Let's begin with the starting design, a nanobody modelled against a largely helical face of a Toprim domain-containing protein from unclassified Candidatus Bathyarchaeota. Every structure and outcome I'll describe was computed, and none was measured in the lab.

The target: MPSIYLNRLSKEERRKLEIYRDLESLAYEMNLTLDAVIVEGSHDKATLKSLGFKIPILQVSCGRTFNQIVDDMVEKFKKVAILTDFDEEGERISRKLTELMERGGVKVDSFYRNSFKKLMKEAGLTTLESIYTLKQELFSRT

The starting nanobody: QVQLVESGGGLVQAGGSLRLSCAASGSILSLYPTGWYRQAPGKQRELVAAIVGKNFAEYADSVKGRFTLSRDNAKNTVYLQMNSLKPEDTAVYYCNVRTKDDYWGQGTQVTVSS

A model of the two together, with the target as the first chain:
């Protein structure tokens, strides 16, 4: 089979493809190491599913308080990550949920949030759902 | 039960090199994310280098370009090659395997004299 796809990509597009592949690898690792992941909304949940997440994905914007979400999670999960957006609001939500989760005895892993943040910054992205847009740009051109 | 055995620490002059090894029973190092952390006296444990997914290694800014992380799956061993060592690199270095429960080695002392 010809590798025409790679020959058609610009240098910037090849770099973004590698970042996307790295995000897929993070998702694979998180499936092995975490009990659940928390996102802001339904579009973020769909984006993570398309990235290959298999573990439970919980939404903050579900009509429940942070305390109610945390109370349910303390019974079910021991180790989680928080993948809210990397803008000011998303970072505030992440800090608040981390505080509540750790008080409740749930370990909040910051390693994968920081890894996502780094990779997304390299691709010029700040919202989780924009990863789906990147996917469409990279793979719908074939 | 996972057991991680670190080796390769010691005393070295500034500008020198050391290679740390972390060996585990079974295939755990090839199945799970693995990395190195360090802790100097009076400081918090900090990330040095970690394998993240298939294609990505993360390094602390302070060691970038000087330290290289590698894995030998046949020997079930992860290595940290440390070059151009500085007195600031003096710490206990710990191997870590990331599962749903984190596993840590006993630590190996690295001392860099000026």
């Amino acid at each position: 089979m010809p590798s025409i796809y790679l020959n058609r990509l610009s240098k910037e597009e090849r770099r973004k493809l590698e970042i996307y592949r790295d995000l897929e690898s993070l998702a694979y690792e998180m499936n092995l190491t975490l009990d659940a992941v928390i996102v802001e909304g339904s579009h973020d949940k769909a984006t993570l599913k398309s990235l290959g997440f298999k573990i439970p994905i919980l939404q903050v914007s579900c009509g429940r308080t942070f305390n109610q979400i945390v109370d349910d999670m303390v019974e079910k999960f021991k180790k989680v990550a928080i993948l809210t957006d990397f803008d000011e609001e998303g970072e505030r939500i992440s800090r608040k949920l981390t505080e509540l989760m750790e008080r409740g005895g749930v370990k909040v892993d910051s390693f994968y949030r920081n890894s996502f943040k780094k990779l997304m910054k390299e691709a010029g992205l700040t919202t989780l759902e924009s990863i789906y847009t990147l996917k469409q740009e990279l793979f719908s051109r074939t | 039960q996972v057991q991680l055995v670190e080796s390769g620490g010691g005393l070295v002059q500034a500008g020198g090199s050391l290679r740390l090894s972390c060996a585990a029973s079974g295939s755990i190092l090839s199945l799970y994310p693995t990395g190195w952390y360090r802790q100097a006296p009076g400081k918090q444990r900090e990330l040095v280098a970690a394998i993240v997914g298939k294609n990505f290694a993360e390094y602390a800014d302070s060691v970038k370009g000087r330290f290289t992380l590698s894995r030998d799956n046949a020997k079930n061993t992860v290595y940290l090659q440390m070059n151009s060592l500085k007195p600031e690199d003096t710490a206990v270095y710990y191997c870590n395997v990331r599962t749903k429960d984190d596993y840590w080695g006993q630590g190996t002392q690295v001392t860099v004299s000026s």

Numbering runs sequentially along each chain, with no antibody scheme. In CDR1, Pro33 rested on the target's Glu29 and Thr33. CDR2 covered target Leu26, Phe111 and Leu119 and hydrogen-bonded to Glu29 and Ser115. CDR3 formed salt bridges with target Asp35, Lys79, Lys107 and Asp109. Each variant was built on the best design so far, which I'll call the incumbent.

## Variant 1

If I had to sum up the prediction for K100W, it'd be "far worse." The binder's Lys100 had leaned on target Thr33 and paired with Asp35. With tryptophan, no reliable pose emerged, plausibly because a bulky, neutral ring couldn't replace that salt bridge.

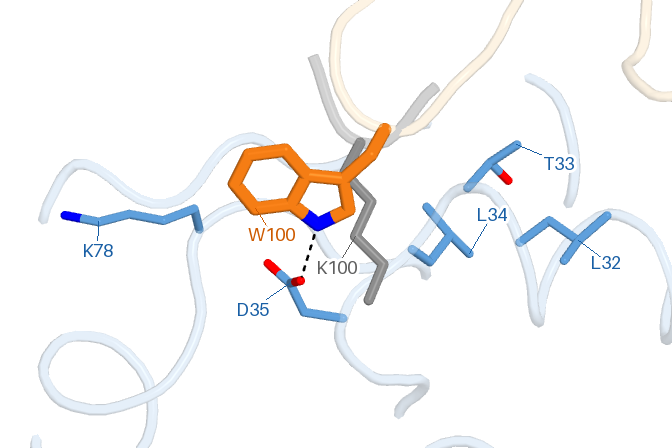
K100W, with the old side chain gray, the new one orange and target residues, including Thr33 and Asp35, blue. Throughout, dashed lines are the polar contacts of just the one model drawn; a bond that most other predictions lack is treated as absent in the text.

## Variant 2

So here's the deal with Y32I + G53K + F56M + T99H: predicted binding was much weaker. The binder's Gly53 and Thr99 had made backbone hydrogen bonds to target Glu29 and Lys79, while Phe56 lay against target Leu119 and Tyr32 grazed Leu32. The variant couldn't be placed with confidence, so I can't single out a cause.

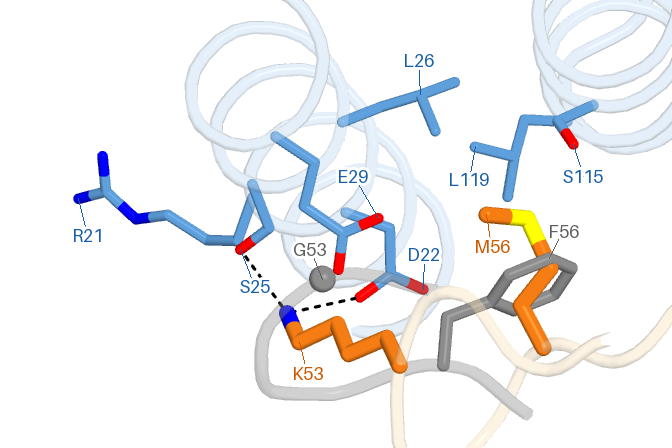
F56M and G53K near target Glu29 and Leu119.

## Variant 3

Here we had K54R + F56V + E58Q + D102E, which outperformed the incumbent in predicted binding and replaced it. Where the binder's Lys54 had only brushed target Ser25, Arg54 hydrogen-bonded to it through the backbone and formed salt bridges with Glu18 and Asp22. Arginine's broad, charged tip suits such acidic patches.

Val56 nestled against target Ser115 and Leu119. Gln58 kept the hydrogen bond to Ser115 and added one to target Phe111's backbone, while Glu102 lost the salt bridges to target Lys79 and Lys107. The CDR2 gains probably outweighed that loss, though no mutation earned individual credit.

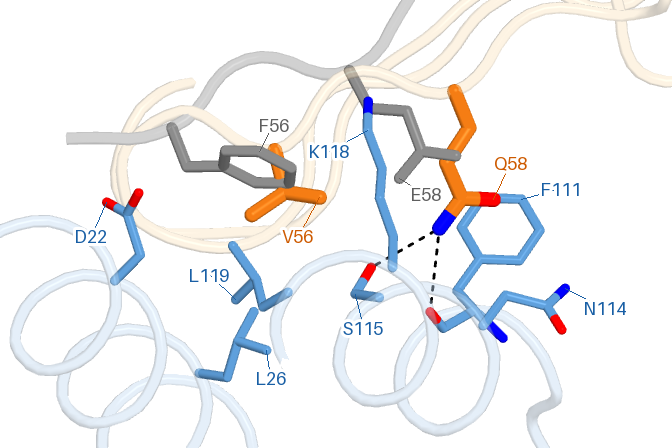
F56V and E58Q near target Phe111, Ser115 and Leu119.

## Variant 4

The change was L31R + P33S + G53L + R54Y, and the modelled hold got looser. Tyr54 kept none of arginine's contacts with target Glu18, Asp22 and Ser25. Leu53 met target Tyr28 but lost the backbone bond to Glu29, Ser33 gained one, and Arg31 found no lasting partner. Those CDR2 losses may explain the decline.

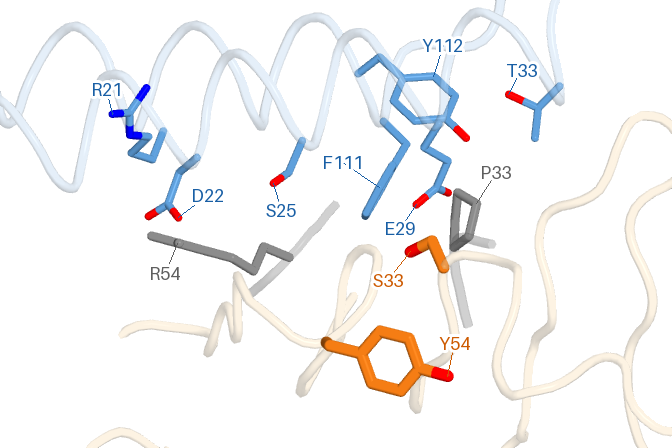
P33S and R54Y near target Asp22, Glu29 and Phe111.

## Variant 5

Predicted binding, given R54T + E102Y, dropped sharply, and no dependable pose remained. The binder's Glu102 had hardly touched target Lys79, so I'd sooner suspect the short, neutral Thr54, which couldn't reproduce arginine's salt bridges.

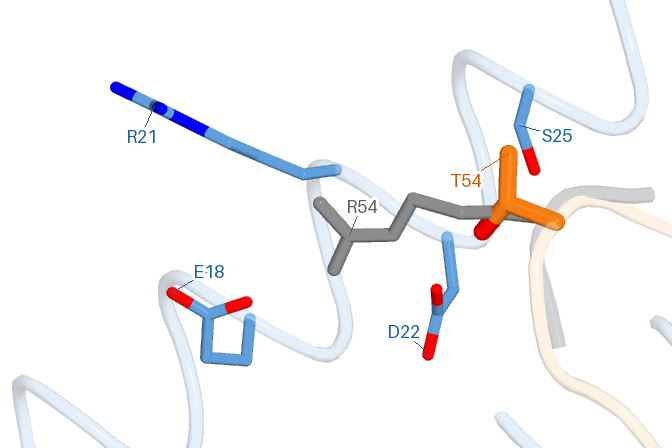
R54T laid onto the incumbent's pose, near target Glu18 and Asp22.

## Variant 6

My word for the prediction on Y32S + A57I would be "better," and both mutations were carried forward. The binder's Tyr32 had rested on target Leu32 and Thr33, whereas Ser32 hydrogen-bonded to Glu29. Ile57 kept alanine's backbone bond to target Lys118. The new polar contact may have helped, but the mutations weren't separated.

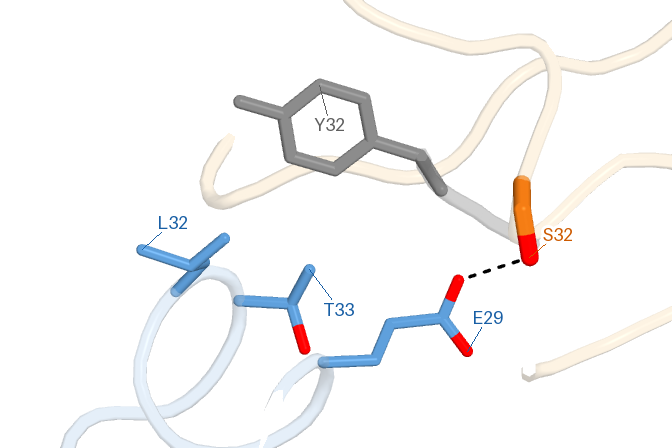
Y32S near target Glu29, Leu32 and Thr33.

## Variant 7

Here's the deal with V52G: it was predicted to bind better, and became the incumbent. The binder's Val52 had pressed against target Leu26 and Tyr112, while glycine only skimmed the surface. Target Phe111 gained packing from the binder's Gln58 and lost it from Leu47 and Arg98. My inference is that removing the side chain let the loop settle more comfortably.

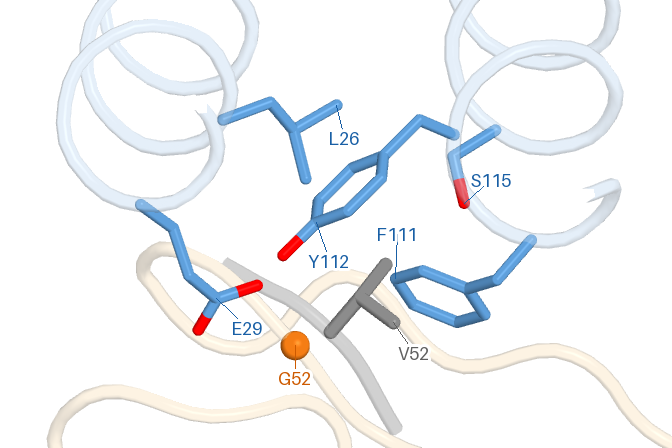
V52G near target Leu26, Phe111 and Tyr112.

## Variant 8

Next came I51N + R54N + V56K + K100H, which fell far short of the incumbent in predicted binding, with no trustworthy pose. The binder's Ile51 had been marginal to the interface, but Arg54 and Lys100 had supplied salt bridges, and Val56 had sat against target Leu26 and Leu119. Losing those bridges or putting a charge beside the leucines could each have hurt.

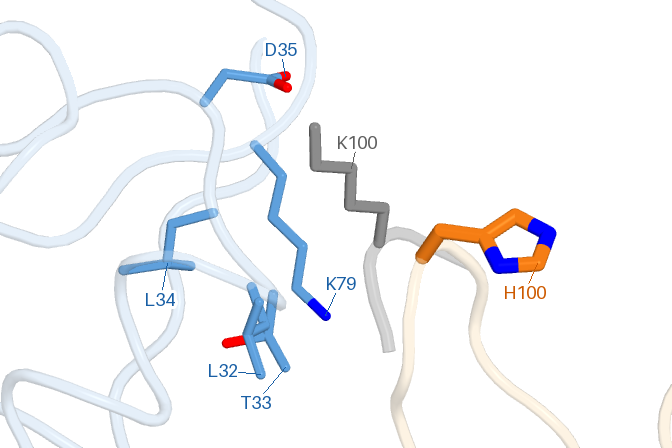
K100H laid onto the incumbent's pose, near target Thr33 and Asp35.

## Variant 9

The change was V56A + R98V + T99S + D101G, and the computed hold was far looser. Alanine probably covered less of target Leu26 and Leu119, and the CDR3 mutations may have disturbed the backbone bond from Thr99 to target Lys79. Without a settled pose, both remained guesses.

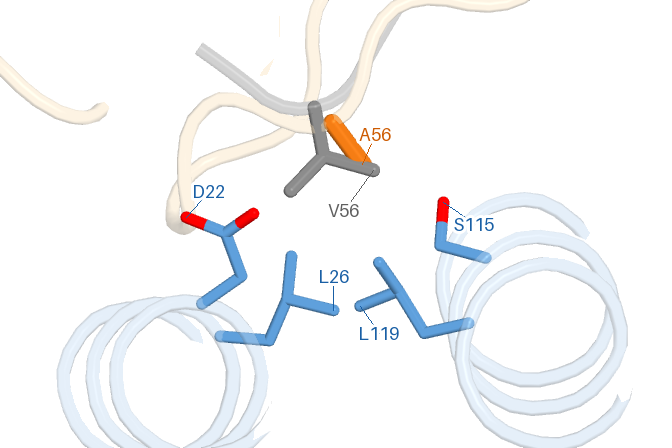
V56A laid onto the incumbent's pose, near target Leu26 and Leu119.

## Variant 10

With P33Y + G52V, expected binding fell steeply, and the binder's placement became uncertain. Its Pro33 had fitted against target Glu29, Phe111 and Tyr112, with Gly52 over the same patch. Enlarging both probably crowded that spot.

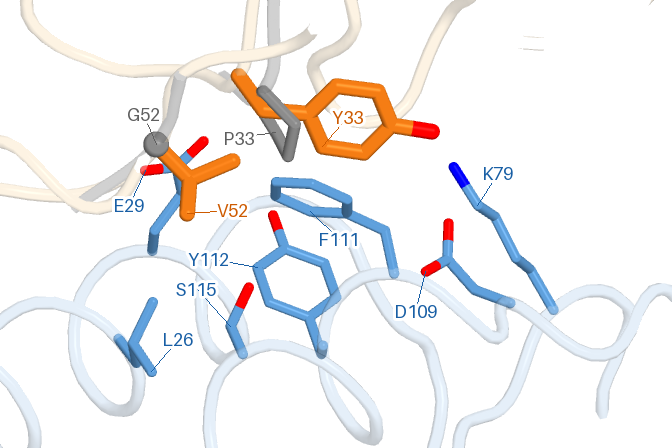
P33Y and G52V near target Leu26, Glu29, Phe111 and Tyr112.

## Variant 11

Summing up N55Y in a word, the prediction was "worse." The binder's Asn55 had no persistent target contact, and tyrosine merely grazed target Asp22. The contacts didn't explain this one.

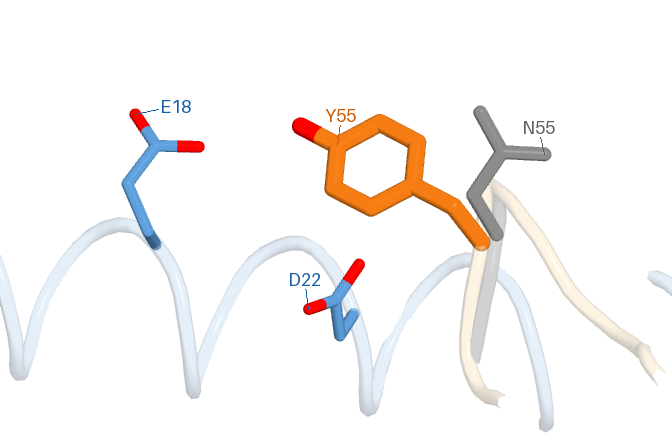
N55Y near target Glu18 and Asp22.

## Variant 12

So here's the story with T99I: modelled binding was much worse. The binder's backbone bond to target Lys79 disappeared, leaving only glancing contact with Leu32, Thr33 and Lys79. Both side chains are branched, so perhaps threonine's hydroxyl or smaller size had helped position the loop.

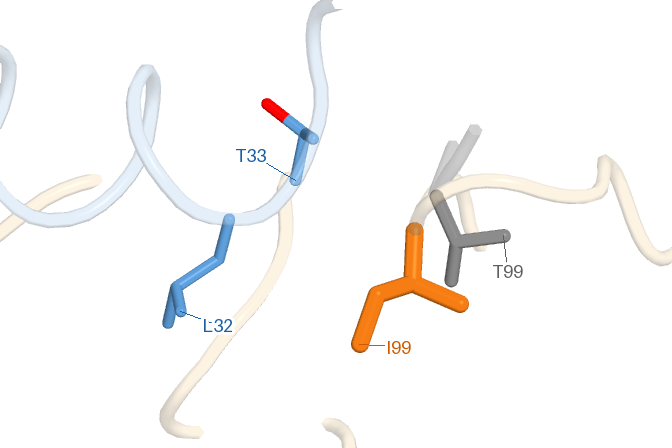
T99I near target Leu32 and Thr33.

## Variant 13

Then came G52V + R54K, which badly underperformed the incumbent in predicted binding. Val52 met target Leu26 again, while Lys54 lay against target Tyr28 without arginine's salt bridges. The binder's Pro33 and Val56 lost their packing on target Phe111 and Leu119, respectively. That suggested a shifted fit, consistent with the earlier preference for Gly52.

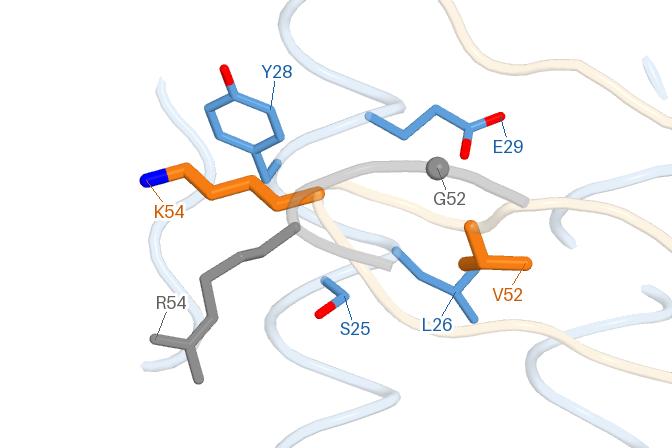
R54K and G52V, with the old binder laid onto the new pose, near target Leu26 and Tyr28.

## Variant 14

The change was D101W, and the predicted hold was much looser, with no convincing pose. The binder's Asp101 had scarcely reached target Lys79, so lost contacts explained little. The large ring may have disrupted CDR3's shape.

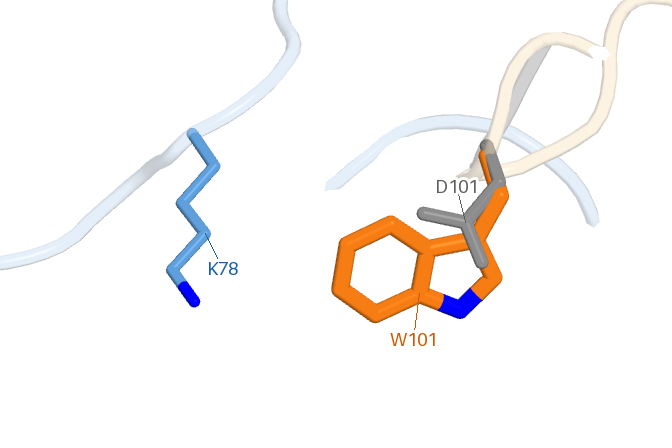
D101W near target Lys78.

## Variant 15

Computed binding, given R54K + Q58N, stayed about level, and the incumbent stood. Lys54 kept the backbone bond to target Ser25 but lost the salt bridges. Asn58 still bonded to target Ser115 but let go of Phe111. Apparently those lost contacts were dispensable here, which made Val52 the likelier culprit in G52V + R54K.

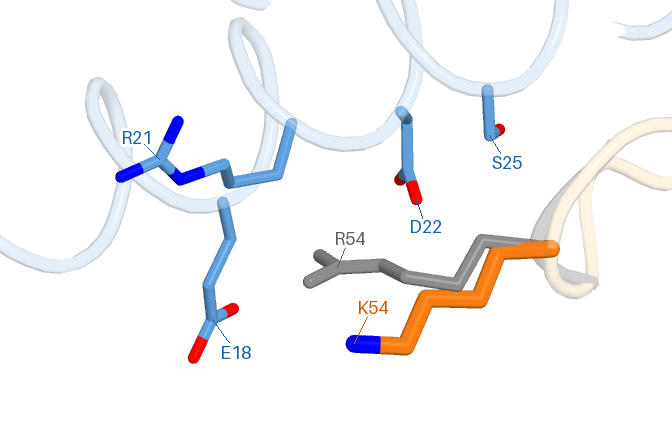
R54K near target Glu18, Asp22 and Ser25.

## Variant 16

If I had one word for the prediction on I28D, it'd be "better," and the mutation was kept. Neither isoleucine nor aspartate at this CDR1 position made sustained contact with the target, so the contacts offered no explanation.

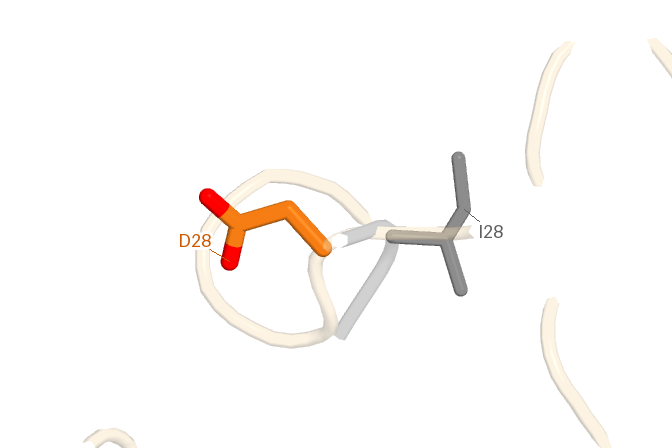
I28D, with no target residue close enough to be drawn.

## What the predictions favored

The overall best design carried I28D + Y32S + V52G + K54R + F56V + A57I + E58Q + D102E. It was predicted to bind far better than the start, with a confidently modelled interface.

Its sequence: QVQLVESGGGLVQAGGSLRLSCAASGSDLSLSPTGWYRQAPGKQRELVAAIGGRNVIQYADSVKGRFTLSRDNAKNTVYLQMNSLKPEDTAVYYCNVRTKDEYWGQGTQVTVSS

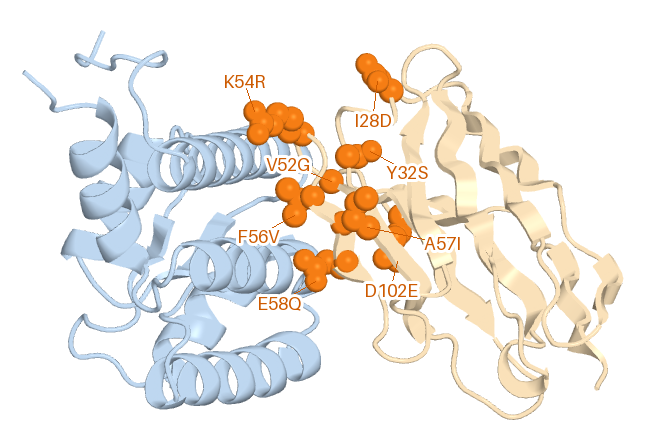
The final complex, with the target pale blue, the binder pale orange and side chains that differ from the start as orange spheres.

So what did this target want? Around its Leu26, Glu29 and Phe111, the predictions favored compact binder residues: Ser32, Pro33, Gly53 and, on the most direct evidence, Gly52. They also favored a modest hydrophobe, Val56, against the target's leucines, and an amide at binder position 58 to bond with target Ser115. Binder position 54 did best with a long, positive side chain: arginine reached target Glu18 and Asp22, though lysine did about as well alongside Asn58. Most of these preferences came from combined mutations, so hold them loosely.

Single mutations supported the binder's Thr99, with its backbone bond to target Lys79, its Lys100 opposite target Asp35, and its Asp28 away from the interface. The predictions argued against restoring valine at binder position 52, putting isoleucine at 99, or placing large aromatic rings at 55, 100 or 101.